Student: The target is a CobQ/CobB/MinD/ParA nucleotide binding domain-containing protein from Bacillales.

Target sequence: MRDQAESLRLRLNRRNEQSATKAIAITSGKGGVGKSNVSLNFSIMLSKRGFRVLLLDMDIGMGNIDILLGQSSHATIIDLFYERFSLYELIKNGPENISFIAGGTGLANIFTMDEEKVDFFLTQLQLVSEQYDYLIFDMGAGISEDRLRLLKAVHEIFIVTTPEPTAMTDAYAMMKYVHMQEKNIPFYVIVNRAQTDQEGRDTLRRLKSVAKQFLNKDIIPLGVLPEDRSVYKAVVRQTPFLLFDPASKISRAMYMLTDRYLSARAMDEERVQRSFNFFARLRHFLLER

Starting minibinder sequence: GLKEEIEKLLAEMMVITDAWNVLQKDLDDYYDDYKGITGDGSITEEAYKAKKAKFDKIYNAKRVVFFAKLRKLFSVETEYDAQ

Predicted complex (target, then binder):
């Protein structure tokens, strides 16, 4: 019969293995840049590369992930607290073996909850996270104090923008807002809806230049996703564009972008911050007034 | 020309950035005094909130100007690179 000390050691060893769970927030400075499509399809690509992914839709109300997948939510975060549901009741199976929590569950309400509810939620999320290599938070567009609390806690931030000067300006504003409060979080930048590859590369270069000059911040230009008519068709069919048309220009660009990220991840494995502090940091920032 | 406009916008944006750094240091020093990390901790919560409110007003006014110049910078850079 296994003794208590052995059982505890097995649980602690599993937690150490799951301490490699990476929390990524995907955000944008403004709406209309295609952020949720990028989040969904990047999550699918990670899964296709053998990683276990939980995609969390943090938008208020009915989120874009629900719409993109044509799925409705039956349980909410309110049910979690009052009915004593497990967080697993909010998790749905998505395409290509991703798991997701839909925006219709009201997950963003954690930003206004009291300490007991925050502690209960974070304990549940931490246990669930042991099943995953990636927690991907699809943030609502724009800047808010509530979103900032999560953004400061994650290991990495992906910023989705477009080549339009207004979108670039809002992307920089988001980077500045976060950077002024947490200087060590890496920013990965994705340019979506580029008319040409050169336009996208120029956008990355311009953002990198101003971030370095005015924030002394080295951002990571992750890649360019082209404007592609298959995206609209995929949205209408409620099918991720990677599955709707795997040979499309945007699908091939997503493959390359994901592989570039995974190469950069290998270089970042030497950083200890990721595995150590997400849930403690999130609790701290959520309860900060 | 366009190159001169880019250089002017960058210089003006740097002036604003330097002003922000001065404002932020002043607020950070006041916060440390308020928390008792430096000074005697005699600054009340009300006094700190008043200082922060004044900081926020000035900071946000400069923010409006900075981001207008940044948007213009990105537009001018796009035009310059197309030549």
């Amino acid at each position: 019969m296994r003794d208590q000390a052995e059982s505890l050691r097995l649980r602690l060893n599993r937690r150490n293995e799951q301490s490699a769970t990476k929390a990524i927030a995907i955000t944008s400075g403004k709406g209309g840049v295609g952020k949720s499509n990028v989040s969904l399809n990047f999550s699918i690509m990670l899964s296709k590369r053998g990683f276990r992914v939980l995609l969390l839709d943090m938008d208020i109300g009915m989120g874009n992930i629900d719409i993109l997948l044509g799925q409705s939510s039956h349980a909410t975060i309110i049910d979690l607290f009052y009915e004593r549901f497990s967080l697993y009741e909010l998790i749905k199976n998505g395409p290509e073996n991703i798991s997701f929590i839909a925006g219709g569950t009201g997950l963003a309400n954690i930003f206004t909850m009291d300490e007991e509810k925050v502690d209960f939620f974070l304990t549940q999320l931490q246990l669930v996270s042991e099943q995953y290599d990636y927690l991907i938070f699809d943030m609502g567009a724009g800047i808010s104090e509530d979103r900032l609390r999560l953004l400061k806690a994650v290991h990495e931030i992906f910023i989705v923008t477009t080549p339009e000067p207004t979108a670039m300006t809002d992307a920089y504003a988001m980077m500045k807002y976060v950077h002024m409060q947490e200087k060590n979080i890496p920013f990965y930048v994705i340019v979506n809806r580029a008319q040409t590859d050169q336009e996208g590369r120029d956008t990355l270069r311009r953002l990198k230049s101003v971030a370095k000059q005015f924030l002394n911040k080295d951002i990571i230009p992750l890649g360019v996703l082209p404007e592609d008519r298959s995206v609209y068709k995929a949205v209408v069919r409620q099918t991720p564009f990677l599955l709707f048309d795997p040979a499309s220009k945007i699908s091939r660009a997503m493959y390359m972008l994901t592989d570039r990220y995974l190469s950069a991840r290998a270089m970042d494995e030497e950083r200890v911050q990721r595995s150590f502090n997400f849930f403690a940091r999130l609790r701290h920032f959520l309860l900060e007034r | 020309g366009l190159k001169e406009e880019i250089e002017k916008l960058l210089a003006e944006m740097m002036v604003i950035t330097d002003a922000w750094n001065v404002l932020q240091k002043d607020l950070d020093d006041y916060y440390d005094d308020y928390k008792g990390i430096t000074g005697d901790g005699s600054i009340t919560e009300e006094a700190y909130k008043a200082k922060k409110a004044k900081f926020d007003k000035i900071y946000n006014a400069k923010r409006v100007v900075f981001f207008a110049k940044l948007r213009k910078l990105f537009s001018v850079e796009t035009e310059y690179d197309a030549q």

All structures and binding outcomes here are predictions from modeled complexes, not measurements.

What does the binder mutation Phe66Tyr do?

Tutor: Phe66, on the binder's second helix, rests against target Tyr172 and Phe214. The mutant is predicted to bind far worse, so the starting design remains the current lead. No reliable pose emerges. Tyrosine adds only a hydroxyl, which suggests that this spot has little tolerance for extra size or polarity.

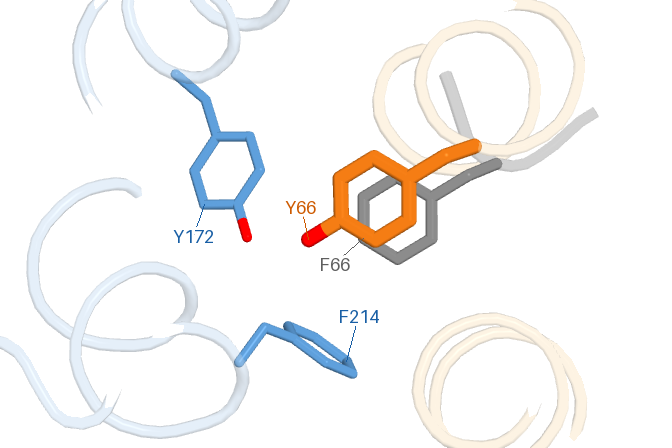
Phe66Tyr overlaid on the lead's pose near target Tyr172 and Phe214, with the old side chain gray, the new one orange and target residues blue. Only one of the repeated predictions is pictured each time, with dashes for its possible hydrogen bonds; the text follows the consensus of the predictions, so the two can differ.

Student: How about Tyr59Met with Phe74Gln?

Tutor: On the same binder helix, Tyr59 grazes target Lys176, while Phe74 nestles among target Pro165, Met168, Thr169, Arg206 and Val210. The pair scores far below the current lead and cannot be placed with confidence. A polar amide probably suits that largely nonpolar pocket poorly, though either mutation could contribute.

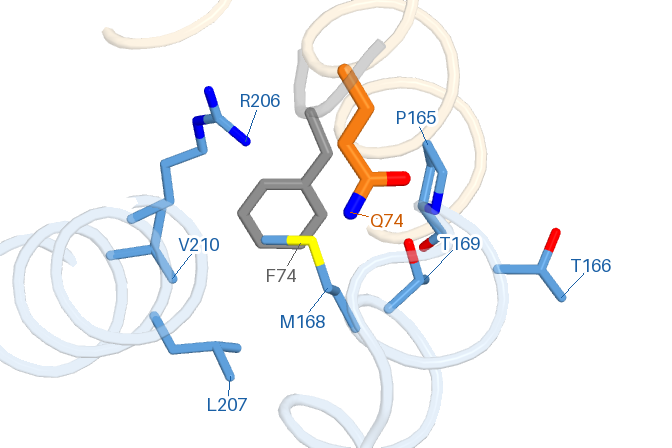
Phe74Gln overlaid on the lead's pose, amid target Pro165, Met168, Thr169, Arg206 and Val210.

Student: What happens with Leu70Glu and Asp81Glu?

Tutor: Binder Leu70 lies against target Thr169, Tyr172 and Val210. Asp81, near the end of the second helix, forms salt bridges with target Arg205 and Arg206, close to the like charge of target Asp202. Together the mutations are expected to hurt badly, and the binding geometry is uncertain. Burying a charge at position 70 is a plausible cause, but its effect isn't isolated.

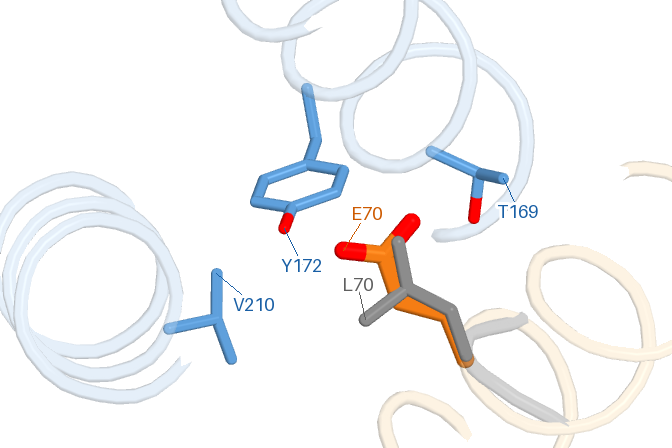
Leu70Glu on the lead's pose, beside target Thr169, Tyr172 and Val210.

Student: And Phe74Ile alone?

Tutor: This replaces the binder's ring in the pocket between target Pro165 and Val210. The mutant is expected to be a much weaker binder, with no dependable pose. Being hydrophobic is apparently not enough: a shorter, branched side chain may fail to fill the space as a flat ring does.

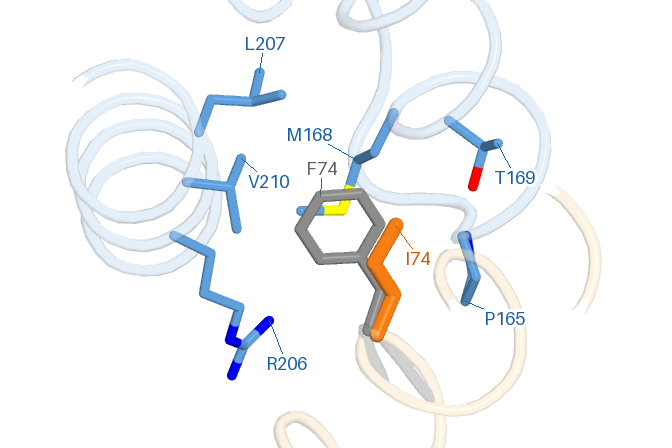
Phe74Ile on the lead's pose, among target Pro165, Met168, Arg206 and Val210.

Student: What about Glu77Trp plus Asp81Trp?

Tutor: Binder Glu77 leans on target Arg206, and Asp81 pairs with both that arginine and Arg205. The combination is computed to be highly unfavorable and yields no trustworthy complex. Trading two acids for bulky rings likely gives up the charge match with those arginines.

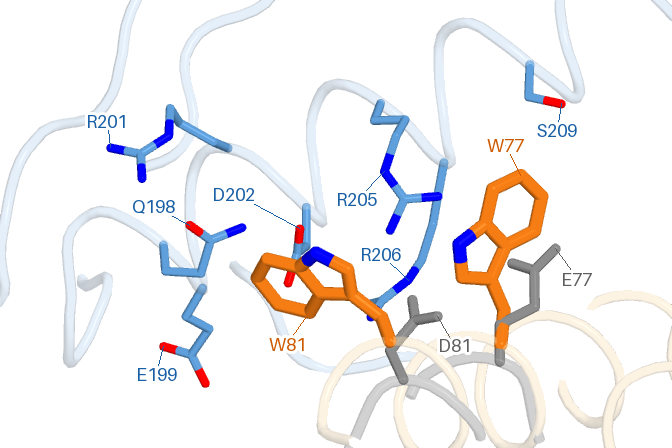
Glu77Trp and Asp81Trp on the lead's pose, near target Asp202, Arg205 and Arg206.

Student: How do Leu70Pro and Phe74Pro fare together?

Tutor: These binder residues sit one turn apart, and both touch target Thr169 and Val210. The mutant scores far below the current lead, with its placement unresolved. Proline lacks the backbone hydrogen that a helix needs, so the pair may distort the helix as well as remove packing surface.

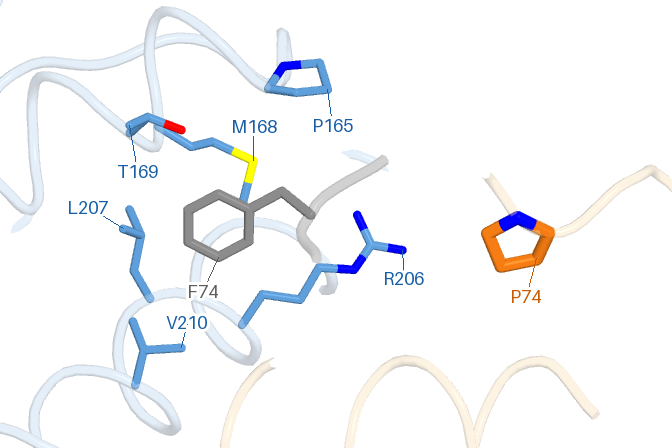
Phe74Pro on the lead's pose, with target Pro165, Thr169, Arg206 and Val210.

Student: What does Leu70Lys do by itself?

Tutor: The binder's leucine covers target Thr169, Tyr172 and Val210. With lysine there, the design is predicted to bind much worse and finds no convincing pose. Both charges have now fared poorly at this position, the acid as part of a pair, which suggests a need for a nonpolar side chain.

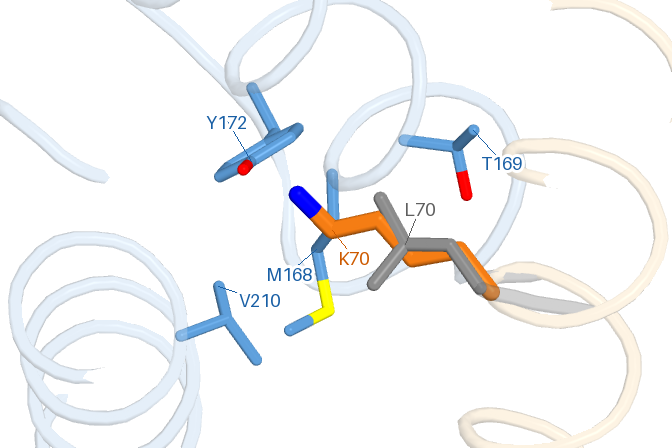
Leu70Lys on the lead's pose, near target Met168, Thr169, Tyr172 and Val210.

Student: And Asp81Phe?

Tutor: Binder Asp81 bridges to target Arg205 and Arg206, beside Asp202. This mutation is expected to hurt greatly. There is no reliable structure to inspect, but the salt bridges probably matter more than any repulsion from the neighboring acid.

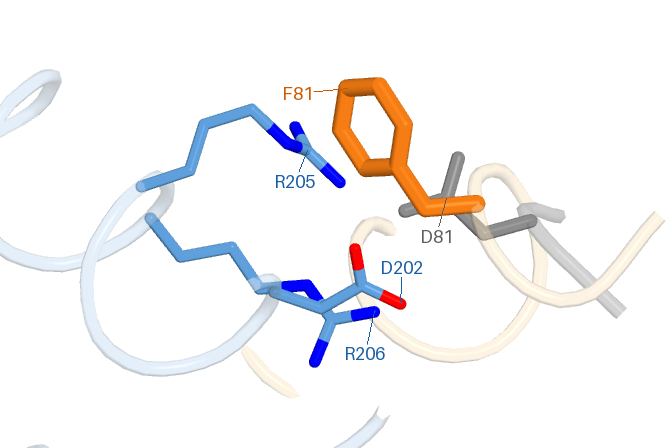
Asp81Phe on the lead's pose, beside target Asp202, Arg205 and Arg206.

Student: What about Leu10Glu, on the binder's first helix?

Tutor: Leu10 touches target Phe214. The mutant scores about level with the current lead, so leucine stays. The glutamate only brushes target Gln213 and Phe214, suggesting an edge position where a charge can remain in water.

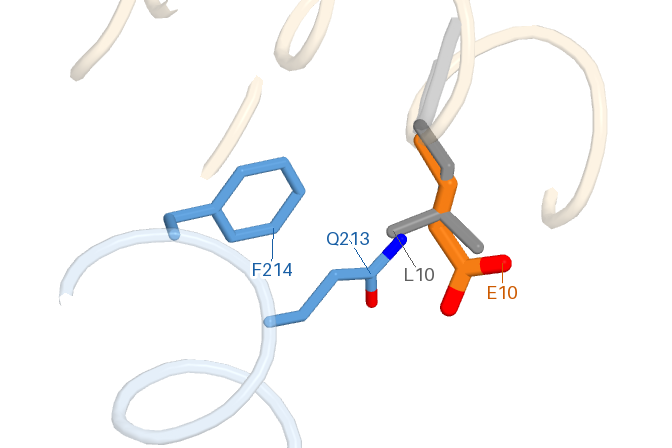
Leu10Glu beside target Gln213 and Phe214.

Student: How does Phe66Ser with Leu70Pro compare?

Tutor: Binder Phe66 and Leu70 share target Tyr172, with the former also reaching Phe214 and the latter Thr169 and Val210. This mutant is expected to be a far weaker binder, and no clear pose is found. Lost packing and a bent helix are both plausible, and the pair cannot tell them apart.

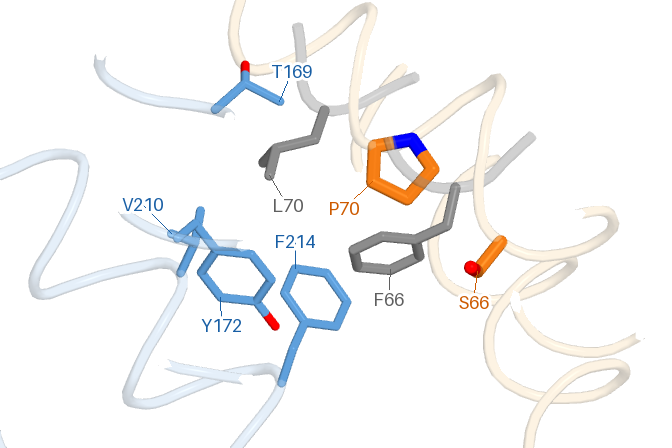
Phe66Ser and Leu70Pro on the lead's pose, with target Thr169, Tyr172, Val210 and Phe214.

Student: And Phe66Met with Thr78Val?

Tutor: Binder Phe66 meets target Tyr172 and Phe214, while Thr78, farther along its helix, hydrogen-bonds to target Arg206. The pair is computed to be strongly unfavorable, leaving the complex uncertain. Flexible methionine may be a poor substitute for a ring among aromatic neighbors, although the valine could share the blame.

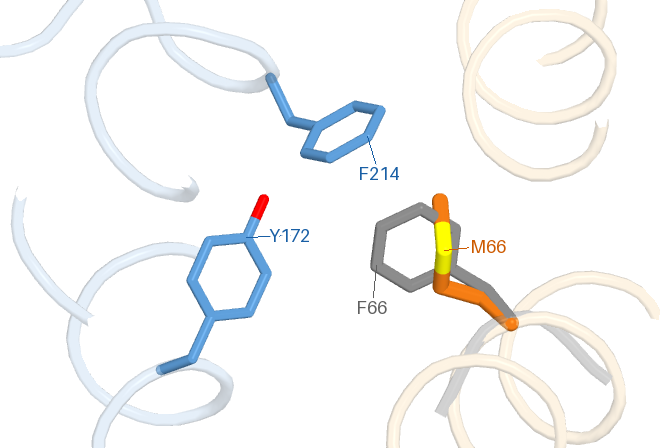
Phe66Met on the lead's pose, next to target Tyr172 and Phe214.

Student: What does Thr78Asp do?

Tutor: It replaces the binder threonine that hydrogen-bonds to target Arg206. The mutant is predicted to bind worse, so the starting design is still the current lead. Binder Asp78 and Glu77 both gain salt bridges to Arg206, so the contacts don't explain the loss. Perhaps drawing another charge out of water costs more than the pairing returns.

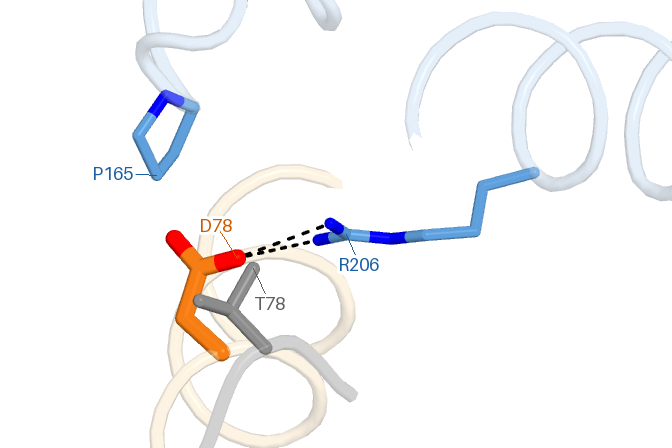
Thr78Asp with target Pro165 and Arg206.

Student: How about Phe67Asn?

Tutor: Phe67, on the binder's second helix, lies across target Thr169, Tyr172 and Ala173. The mutation is expected to help, and this mutant becomes the current lead. Asn67 touches only Thr169, while binder Arg71 gains a backbone hydrogen bond with that same threonine. The smaller side chain may let the helix settle more comfortably.

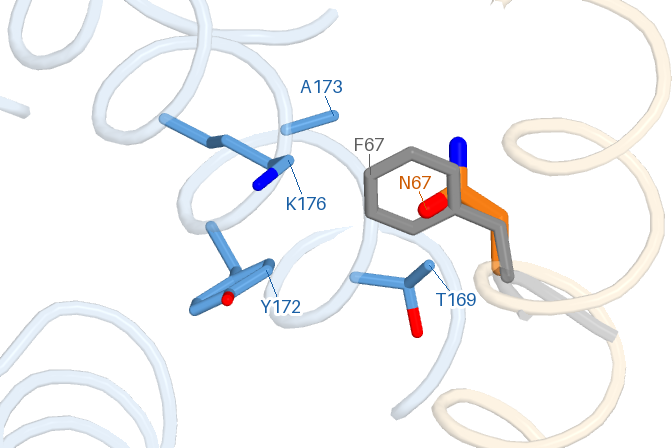
Phe67Asn near target Thr169, Tyr172, Ala173 and Lys176.

Student: With Asn67 in place, what do Met14Gln and Thr78Ile do?

Tutor: Met14, on the binder's first helix, contacts target Phe214, and binder Thr78 has its hydrogen bond to target Arg206. The mutant scores above the current lead, so both mutations carry forward. Gln14 still touches Phe214, Ile78 now rests on target Pro165, and binder Glu77 gains a salt bridge to Arg206. Position 78 may prefer nonpolar packing, which would fit the aspartate result. Still, neither isoleucine nor the earlier valine appears alone, so the credit is uncertain.

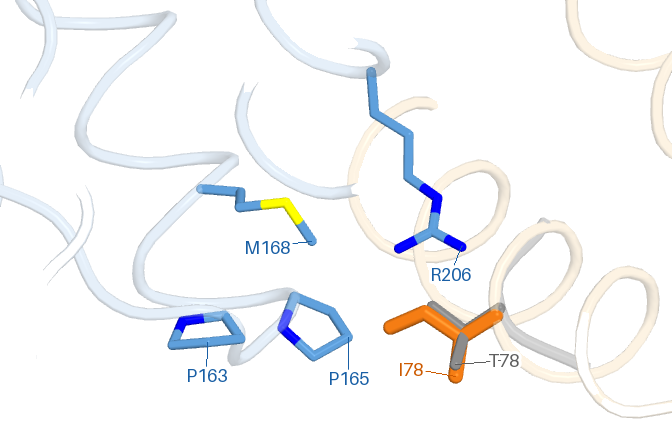
Thr78Ile among target Pro163, Pro165, Met168 and Arg206.

Student: What about Trp20Gln with Arg63Asp?

Tutor: In the current lead, Trp20 on the first helix sits against target Met180, and Arg63 on the second has no consistent target partner. This mutant is expected to be a stronger binder and takes over as the current lead. Target Lys176 now has a hydrogen bond with Gln20, a salt bridge with Asp63 and packing from binder Tyr59. Binder Arg71 also reaches target Thr166. Giving the lysine polar and oppositely charged partners likely helps, though the two mutations' shares are unknown.

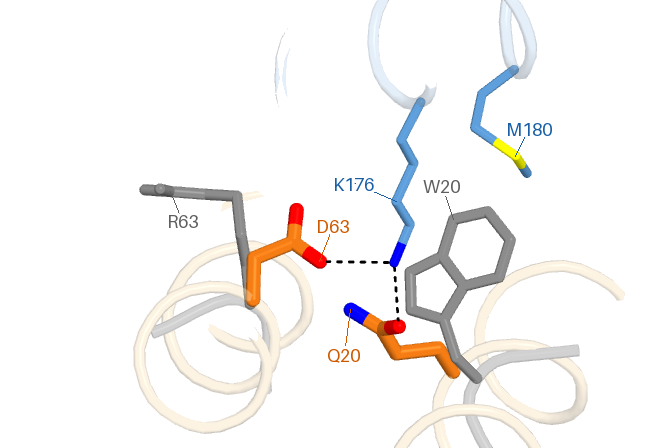
Trp20Gln and Arg63Asp with target Lys176 and Met180.

Student: How do Phe66Tyr and Phe74Met fare on that design?

Tutor: Binder Phe66 still meets target Tyr172 and Phe214, and Phe74 fills the pocket between target Pro165 and Val210. The mutant is predicted to bind far worse, without a credible pose, and is set aside. Phe66Tyr alone scores poorly on the starting design and could account for this, so methionine's effect remains unclear.

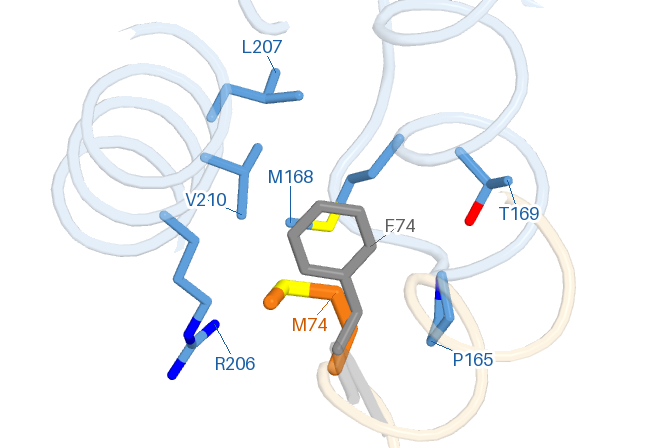
Phe74Met on the lead's pose, amid target Pro165, Met168, Arg206 and Val210.

Student: And Leu10Lys?

Tutor: Binder Leu10 still rests on target Phe214. The mutation is computed to be roughly neutral, and the current lead stands. Like glutamate, lysine just skims target Gln213 and Phe214, again suggesting a tolerant rim position.

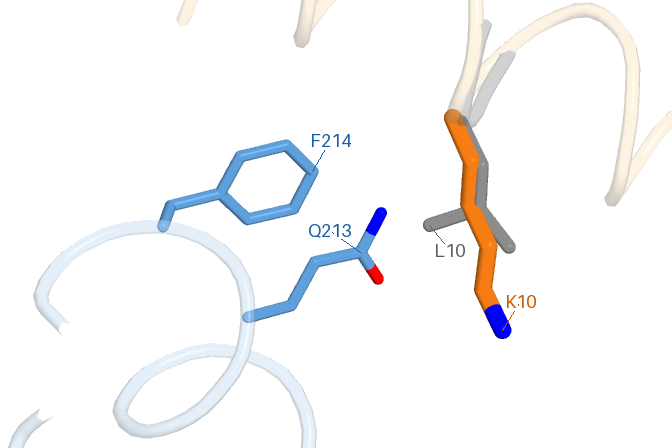
Leu10Lys beside target Gln213 and Phe214.

Student: Which design comes out best overall?

Tutor: The one carrying Met14Gln, Trp20Gln, Arg63Asp, Phe67Asn and Thr78Ile. It is predicted to bind far better than the start, with a confidently modeled interface.

Its sequence: GLKEEIEKLLAEMQVITDAQNVLQKDLDDYYDDYKGITGDGSITEEAYKAKKAKFDKIYNAKDVVFNAKLRKLFSVEIEYDAQ

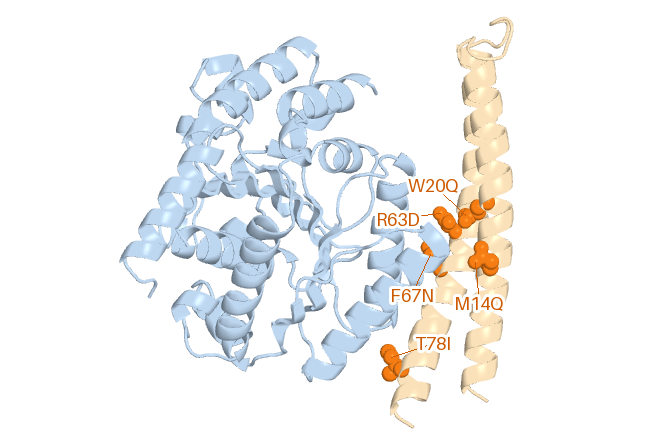
The whole final complex, with the target pale blue, the binder pale orange and side chains that differ from the start as orange spheres.

Student: So what does this target want from a binder?

Tutor: The predictions favor a nonpolar stripe along the binder's second helix: Phe66 against target Tyr172 and Phe214, Leu70 against target Thr169, Tyr172 and Val210, and Phe74 in the pocket by target Pro165 and Met168. Shape seems to matter, since even tyrosine at 66 or isoleucine at 74 is expected to hurt badly.

Around that stripe, they favor acids facing the target's positive charges, with binder Asp81 and Glu77 at the Arg205 and Arg206 patch, and binder Asp63, joined by Gln20, at Lys176. They also prefer asparagine to phenylalanine at binder position 67, and favor Ile78 together with Gln14. Position 10 accepts either charge.

They argue against a charge at 70, an acid at 78, a bulky ring at 81 and, on the evidence of paired mutations, prolines within the binding helix.